# Mutations in a minibinder against muconolactone delta-isomerase

The target is muconolactone delta-isomerase from Mycobacteriaceae.

Target sequence: MSSIGFVVPVPAGKEQADREWMSALDGEKRAEYLTEWKKAGFKHHTVWQQQTPNGTVDIVYLEADDIPTAMQAVTSSDSPFHQWFRERVRDVHDLDLTQQNPPTPTLLHDASF

Starting binder sequence: EPFDYERFGISEEQYKRAEAIFERELREAKERNGVTPEEEKQARSQFHWNIATMGVLGLPVDQ

The two are predicted to dock like this:
């Protein structure tokens, strides 16, 4: 089991759009999302939106048995759902997942109880 | 599409300085230790994400 966390910038004015497309994953896109992300190997996906005095970011947490392999589906798959997902990231975050990746964070501590 | 740094609170001047610093550091890494094409692609893919995050958080992007 592997996990990764990273930060995604939210351009000013996109905060509500960010919340709306995230809620679509529990709504009209839920079936496709669960199917495609399970097939890619993801076990857990959490997104928090954090506002700060200077601007807003998302904090993303992912679990998969093989994070690099699962992420290849998000960045490269031609399935309609993954294409839709990349389009939402481009529209909301102004980032292109086929060309741009978050820095790799250093894991400092990991415990299960 | 071109990177829209203004969306992240970054001025054109700040972006050009950040880009110049990135390119200089990449060149020096190539000369010092070598950088594979894959390592270079990874560094370039992370550059925009990193400075966009720093811009949104109000952190210096051109340091």
């Amino acid at each position: 089991m592997s996990s990764i966390g990273f930060v995604v910038p939210v351009p000013a004015g996109k905060e509500q759009a960010d919340r709306e497309w995230m809620s679509a994953l529990d709504g009209e896109k839920r079936a496709e999302y669960l199917t495609e992300w399970k097939k890619a190997g993801f076990k857990h996906h959490t997104v928090w939106q954090q506002q700060t005095p200077n601007g807003t970011v998302d904090i993303v947490y992912l679990e998969a048995d093989d994070i690099p392999t699962a992420m290849q589906a998000v960045t490269s798959s031609d399935s309609p759902f993954h294409q839709w997902f990349r389009e939402r990231v481009r529209d909301v975050h102004d980032l292109d997942l086929t060309q741009q990746n978050p820095p790799t964070p250093t894991l400092l501590h990991d415990a299960s109880f | 599409e071109p990177f829209d740094y203004e969306r992240f609170g970054i001025s054109e001047e700040q972006y050009k300085r950040a880009e110049a610093i990135f390119e200089r550091e990449l060149r020096e890494a190539k000369e010092r230790n070598g950088v594979t094409p894959e390592e270079e692609k990874q560094a370039r893919s992370q550059f925009h994400w990193n400075i966009a995050t720093m811009g949104v958080l109000g952190l210096p992007v051109d340091q």

All structures and outcomes here are computed predictions, not laboratory measurements.

## Q46N

Gln46, in the binder's second helix, lies against target Asn101, Pro102 and Pro103 and hydrogen bonds to the Pro102 backbone. What happens when it becomes asparagine?

Predicted affinity falls, and the starting design remains the parent. The variant cannot be placed reliably on the target, so its contacts are unknown. Asparagine keeps the amide but holds it closer to the helix, which may not suit the original hydrogen bond.

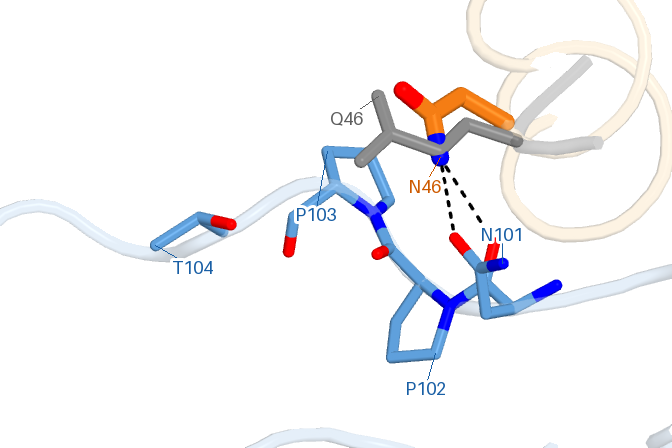
Q46N with target Asn101, Pro102, Pro103 and Thr104; in the close-ups the old side chain is gray, the new one orange and the target's residues blue. In every panel, a dashed line is a polar contact in that particular model; the description keeps to bonds found in a majority of the models.

## F8Y

Binder Phe8 sits in a loop, touching target Pro9, Pro11 and Asp94. How does tyrosine fare here?

The mutation is predicted to be deleterious and is dropped. No dependable model of the complex emerges. Tyrosine adds only a hydroxyl, so the extra length or polarity may fit poorly beside the two target prolines.

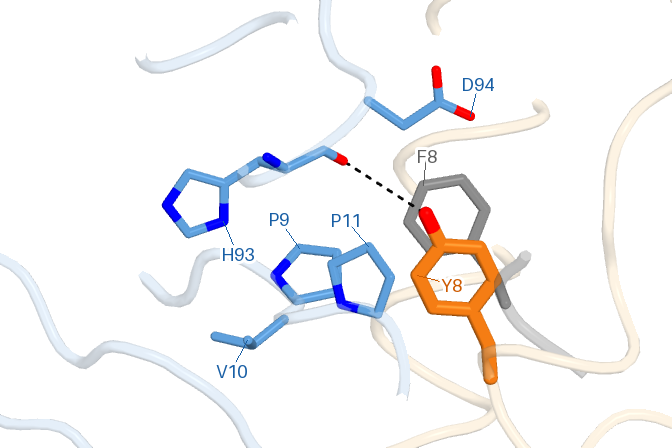
F8Y with target Pro9, Val10, Pro11, His93 and Asp94.

## R7K

Arg7, in the same binder loop, lies near another positive charge, target Lys14. What does a change to lysine do?

It is expected to enhance affinity, and this variant becomes the parent. Lys7 rests against target Asp94 and is no longer close to Lys14, while binder Phe8 gains contact with target His93. Since the charge is unchanged, the benefit may come from how the side chain and its loop settle in this parent.

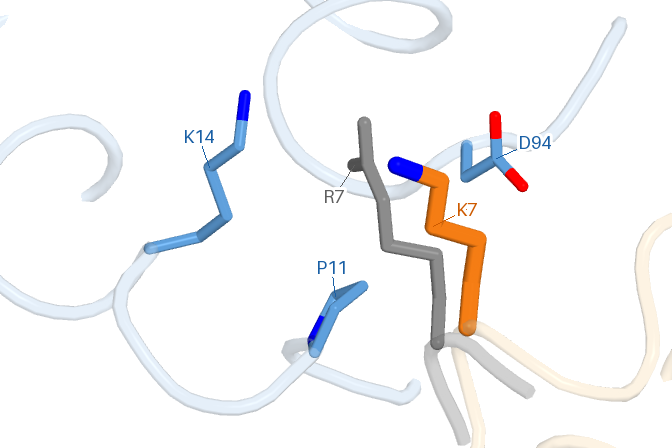
R7K with target Pro11, Lys14 and Asp94.

## T53R

Thr53, in the binder's second helix, touches Val7 on a target strand. What follows from putting arginine there?

Predicted affinity falls sharply, so Thr53 stays. The variant's position on the target is uncertain. A long, charged side chain is probably hard to accommodate where a compact threonine meets a nonpolar valine.

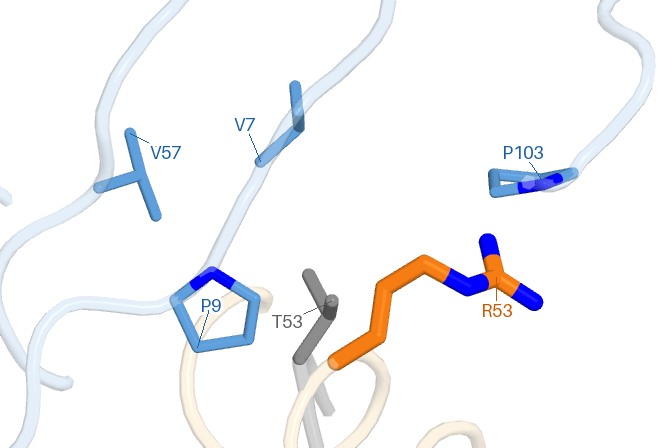
T53R with target Val7, Pro9, Val57 and Pro103.

## V56A

One helical turn along, binder Val56 contacts target Pro9, Gly55 and Thr56. What is the effect of alanine?

The mutation is expected to reduce affinity greatly and is not kept. No reliable binding arrangement is found. Alanine lacks valine's two branching methyl groups, which likely fill the space between the helix and these target residues.

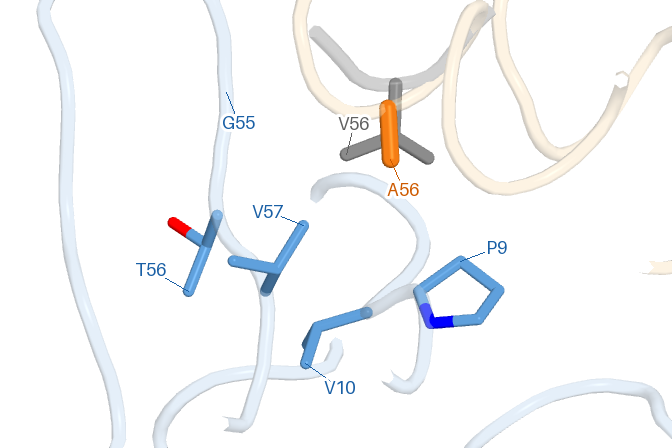
V56A with target Pro9, Val10, Gly55, Thr56 and Val57.

## F8W

In the parent carrying R7K, binder Phe8 touches target Pro9, Pro11, His93, Asp94 and Leu95. How does tryptophan compare?

Predicted affinity falls, and the parent keeps Phe8. Trp8 still meets target Pro9, Pro11 and Asp94 but loses His93 and Leu95. New polar contacts elsewhere, including a salt bridge from binder Lys7 to target Asp94, do not compensate. As with tyrosine, the larger side chain seems to fit this site less well.

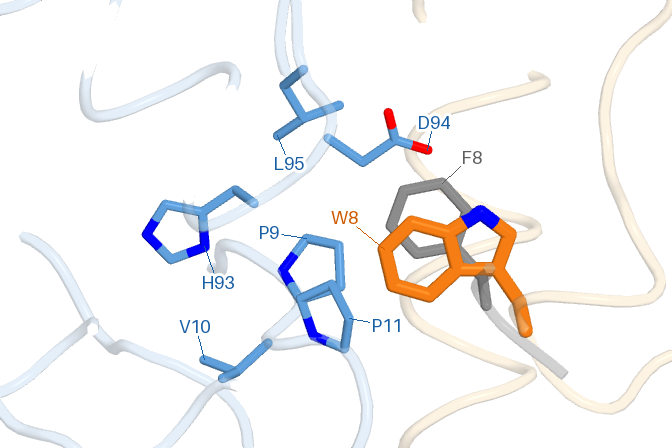
F8W with target Pro9, Val10, Pro11, His93, Asp94 and Leu95.

## D4R

Asp4, in the binder's loop, sits near target Asp94, which is also negative. What happens when arginine replaces it?

Predicted affinity rises substantially, and D4R joins R7K in the parent. Arg4 lies against target Asp94, forms a salt bridge with it and hydrogen bonds to the backbone of target Arg90. Turning a repulsion into an attraction probably explains much of the gain, which comes even though binder Trp49 loses contact with target Pro9 and binder Gln46 loses a hydrogen bond to target Thr104.

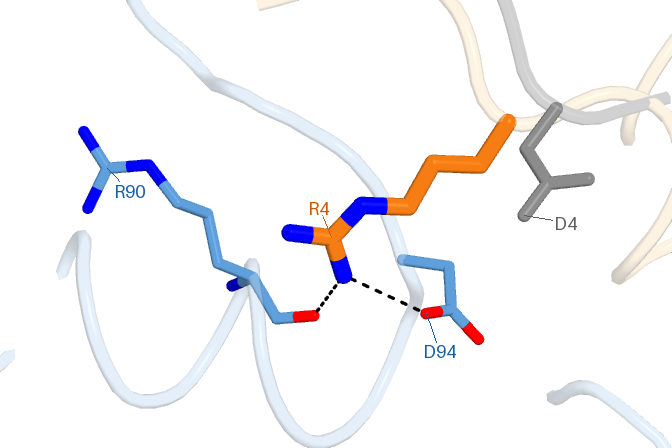
D4R with target Arg90 and Asp94.

## W49F

Trp49, in the binder's second helix, touches target Phe6, Val8, Leu95, Leu97 and the stretch from Gln100 to Pro103. It also hydrogen bonds to the backbone of target Val7. What does phenylalanine do in its place?

It is predicted to be strongly deleterious, and Trp49 is retained. The complex can no longer be modelled with confidence. Phenylalanine covers less surface and lacks the indole NH that donates a hydrogen bond. Either loss could matter, and this variant does not separate them.

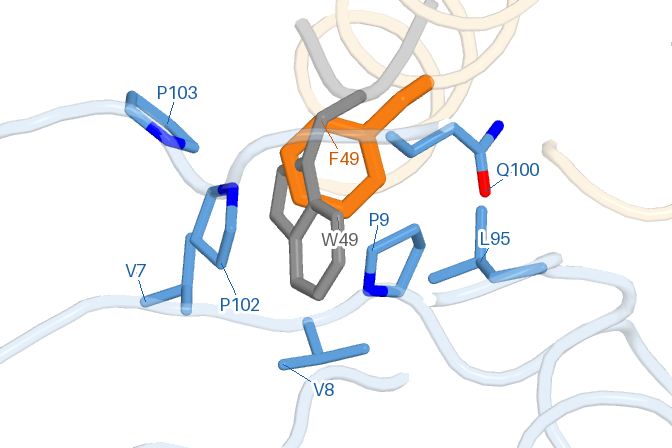
W49F with target Val7, Val8, Pro9, Leu95, Gln100, Pro102 and Pro103.

## S45D

Ser45, a turn earlier in that binder helix, rests against target Gln100. How does the design respond to aspartate?

A large drop in affinity is predicted, so the parent is unchanged. Asp45 keeps the Gln100 contact and adds a hydrogen bond to the backbone of target Asn101. Elsewhere some contacts form, but binder Glu1, Phe3 and Phe8 lose their links to target Gln99, Gln100 and His93, respectively. The bulkier, charged residue may shift the binder and loosen its loop, though the local contacts alone do not explain the drop.

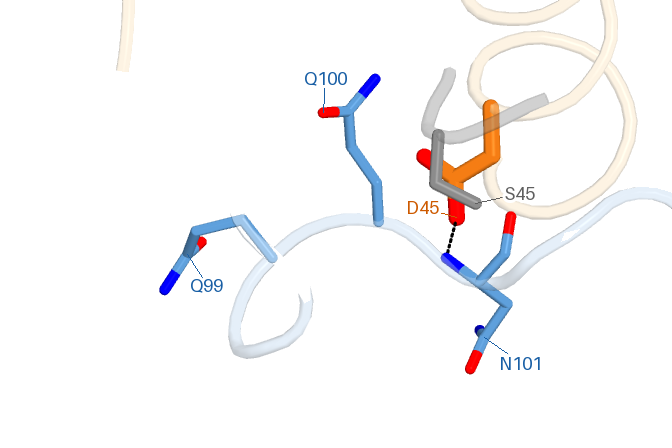
S45D with target Gln99, Gln100 and Asn101.

## L57Y

Leu57, further along the binder's second helix, touches target Val57. What comes of a change to tyrosine?

The mutation is expected to reduce affinity and is set aside. Tyr57 still meets target Val57, and its backbone hydrogen bonds to target Asn54. These contacts give no clear reason for the decline, although a flexible aliphatic side chain may suit the valine better than a rigid ring.

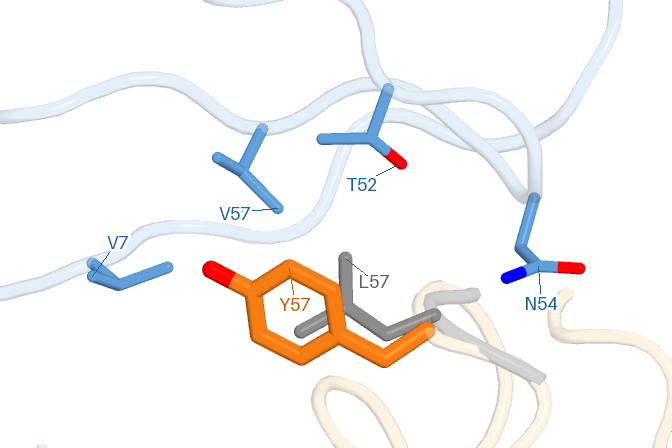
L57Y with target Val7, Thr52, Asn54 and Val57.

## Q46D

In the present parent, binder Gln46 touches only target Pro103. How does aspartate fare at this position?

The mutation is predicted to be beneficial and is carried forward with D4R and R7K. Asp46 keeps the Pro103 contact. Binder Gln42 gains a hydrogen bond to target Asn101 and binder Ala52 meets target Pro9, while a few other contacts fade.

A small repositioning of the helix may be responsible, since Asp46 has no new partner of its own. Asparagine, of similar size, was predicted to be deleterious in the starting design, so the difference could lie in the charge or in the parent.

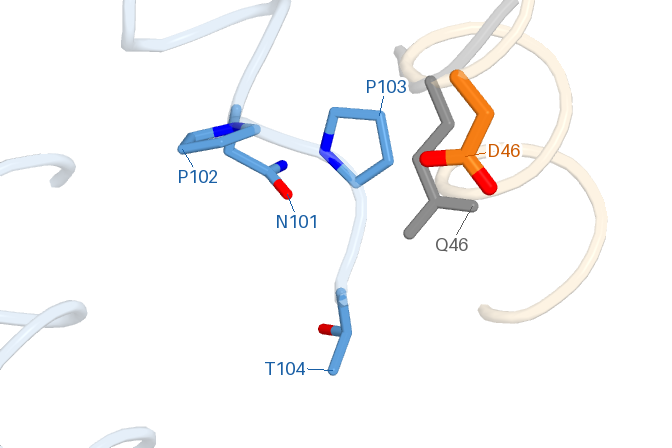
Q46D with target Asn101, Pro102, Pro103 and Thr104.

## F8Y alongside D4R, R7K and Q46D

Binder Phe8 still contacts target Pro9, Pro11, His93, Asp94 and Leu95. What does tyrosine do in this parent?

Predicted affinity again falls, and Phe8 stays. Tyr8 keeps both target prolines and hydrogen bonds to the backbones of His93 and Asp94, but gives up close packing against those two residues and Leu95. Binder Glu1 also loses its salt bridge to target Arg90. The new hydrogen bonds appear to be a poor trade for the fit of the plain ring.

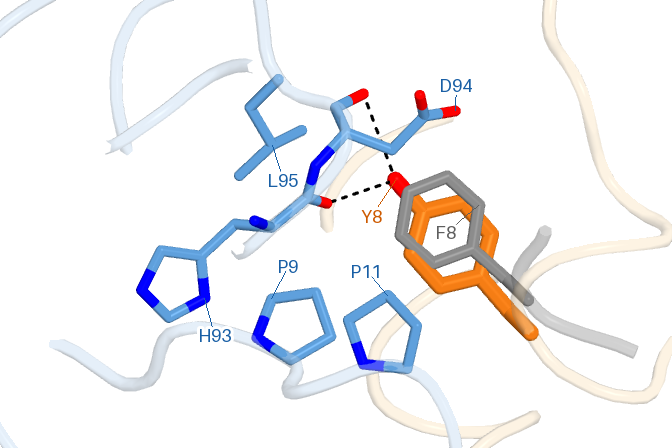
F8Y with target Pro9, Pro11, His93, Asp94 and Leu95.

## F3H

Phe3, in the binder's loop, only grazes target Leu95 and Gln100. What is the result of substituting histidine?

It is expected to reduce affinity markedly and is not adopted. His3 has no consistent contact with the target. Binder Arg4 and Lys7 gain interactions with target Asp94, but binder Glu1 and Arg4 both stop packing against target Arg90, and the Glu1 salt bridge goes. Phe3 may help shape the loop for its neighbors, a role that a smaller, more polar ring could fill poorly.

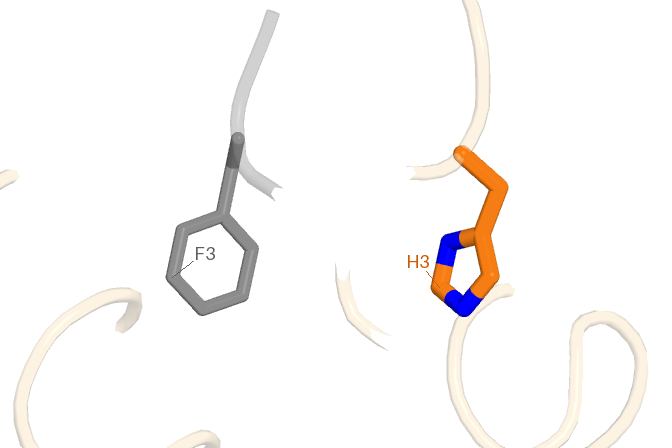
F3H, with the old binder laid onto the new pose and no target residue close enough to be drawn.

## R4K

Binder Arg4 lies against target Arg90 and Asp94. Despite sharing a charge with Arg90, it hydrogen bonds to that residue's backbone, and it forms a salt bridge with Asp94. What happens with lysine?

Predicted affinity falls, so Arg4 remains. Lys4 finds no lasting partner on the target. Binder Phe8 also loses target His93, and binder His48 loses its hydrogen bond to target Gln100. Positive charge alone seems insufficient: arginine's longer reach and multiple hydrogen bond donors probably let it engage Arg90 and Asp94 together.

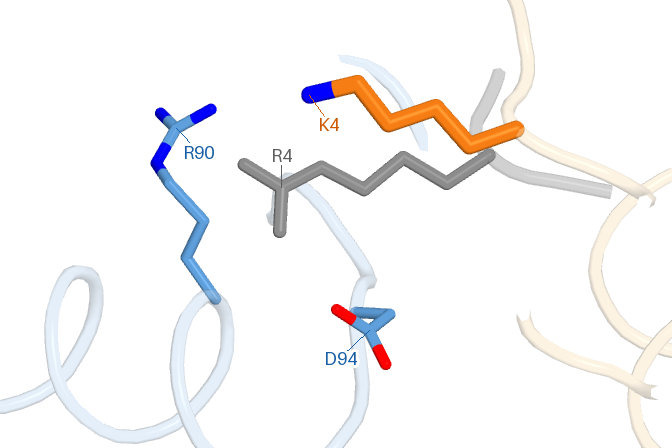
R4K with target Arg90 and Asp94.

## K7R

Binder Lys7 rests against target Asp94. What is the effect of returning it to arginine?

The mutation is predicted to be roughly neutral, and the parent keeps Lys7. Arg7 touches target Asp94 and forms a salt bridge with it, but is once more close to the positive target Lys14. Attraction and repulsion may about cancel. The earlier advantage of lysine thus seems to depend on the rest of the binder, which now includes Arg4 and Asp46.

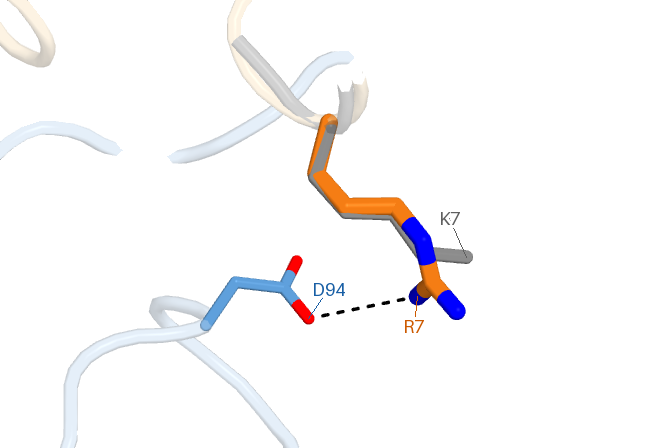
K7R with target Asp94.

## R4V

Binder Arg4 still links the backbone of target Arg90 to the side chain of target Asp94. How does valine compare?

Predicted affinity falls steeply, and the mutation is discarded. Val4 only brushes target Asp94. Binder Glu1 loses its salt bridge to target Arg90 and binder Phe8 loses target His93, and a new salt bridge from binder Lys7 to Asp94 does not make up the difference. Valine lacks both reach and charge, which may be why it fares worse than lysine.

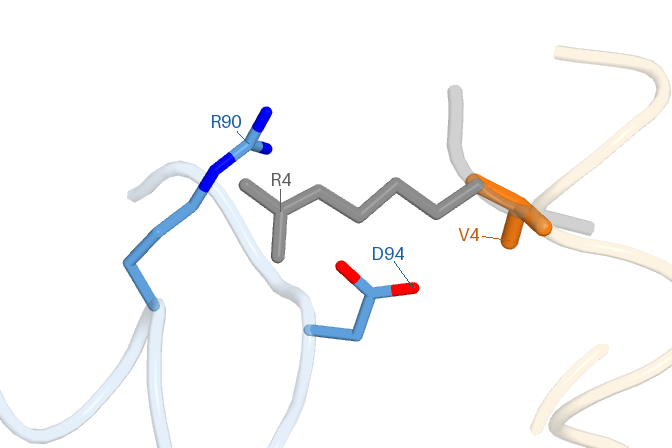
R4V with target Arg90 and Asp94.

## What does this target want from a binder?

The best design carries D4R, R7K and Q46D, and its predicted affinity is far higher than that of the starting design, with a confidently modelled interface.

Final binder sequence: EPFRYEKFGISEEQYKRAEAIFERELREAKERNGVTPEEEKQARSDFHWNIATMGVLGLPVDQ

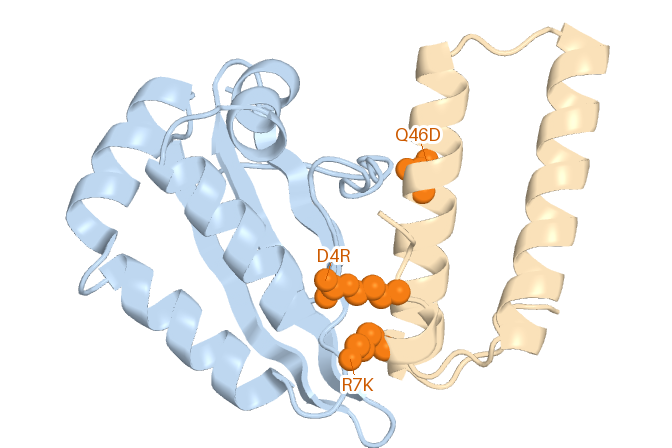
The whole final complex, with the target pale blue, the binder pale orange and the side chains that differ from the start as orange spheres.

In the binder's loop, the predictions favor arginine at position 4, reaching target Asp94 and the Arg90 backbone, over lysine, valine or aspartate. Binder Glu1 pairs with target Arg90, and position 7 then accepts either lysine or arginine. Position 8 does best with phenylalanine against target Pro9, Pro11 and His93 to Leu95, while tyrosine and tryptophan fare worse. Position 3 favors phenylalanine over histidine despite its slight contact.

On the binder's second helix, the predictions favor tryptophan at position 49, with broad packing and a hydrogen bond to the target Val7 backbone. They also favor branched nonpolar Val56 and Leu57, compact Thr53 and small, uncharged Ser45, with aspartate at position 46 beside target Pro103.

They argue against shrinking Trp49 or Val56, enlarging Leu57 to tyrosine, and placing arginine at position 53 or aspartate at position 45. An added hydrogen bond or salt bridge is not enough in itself, since several variants gain one and still lose predicted affinity.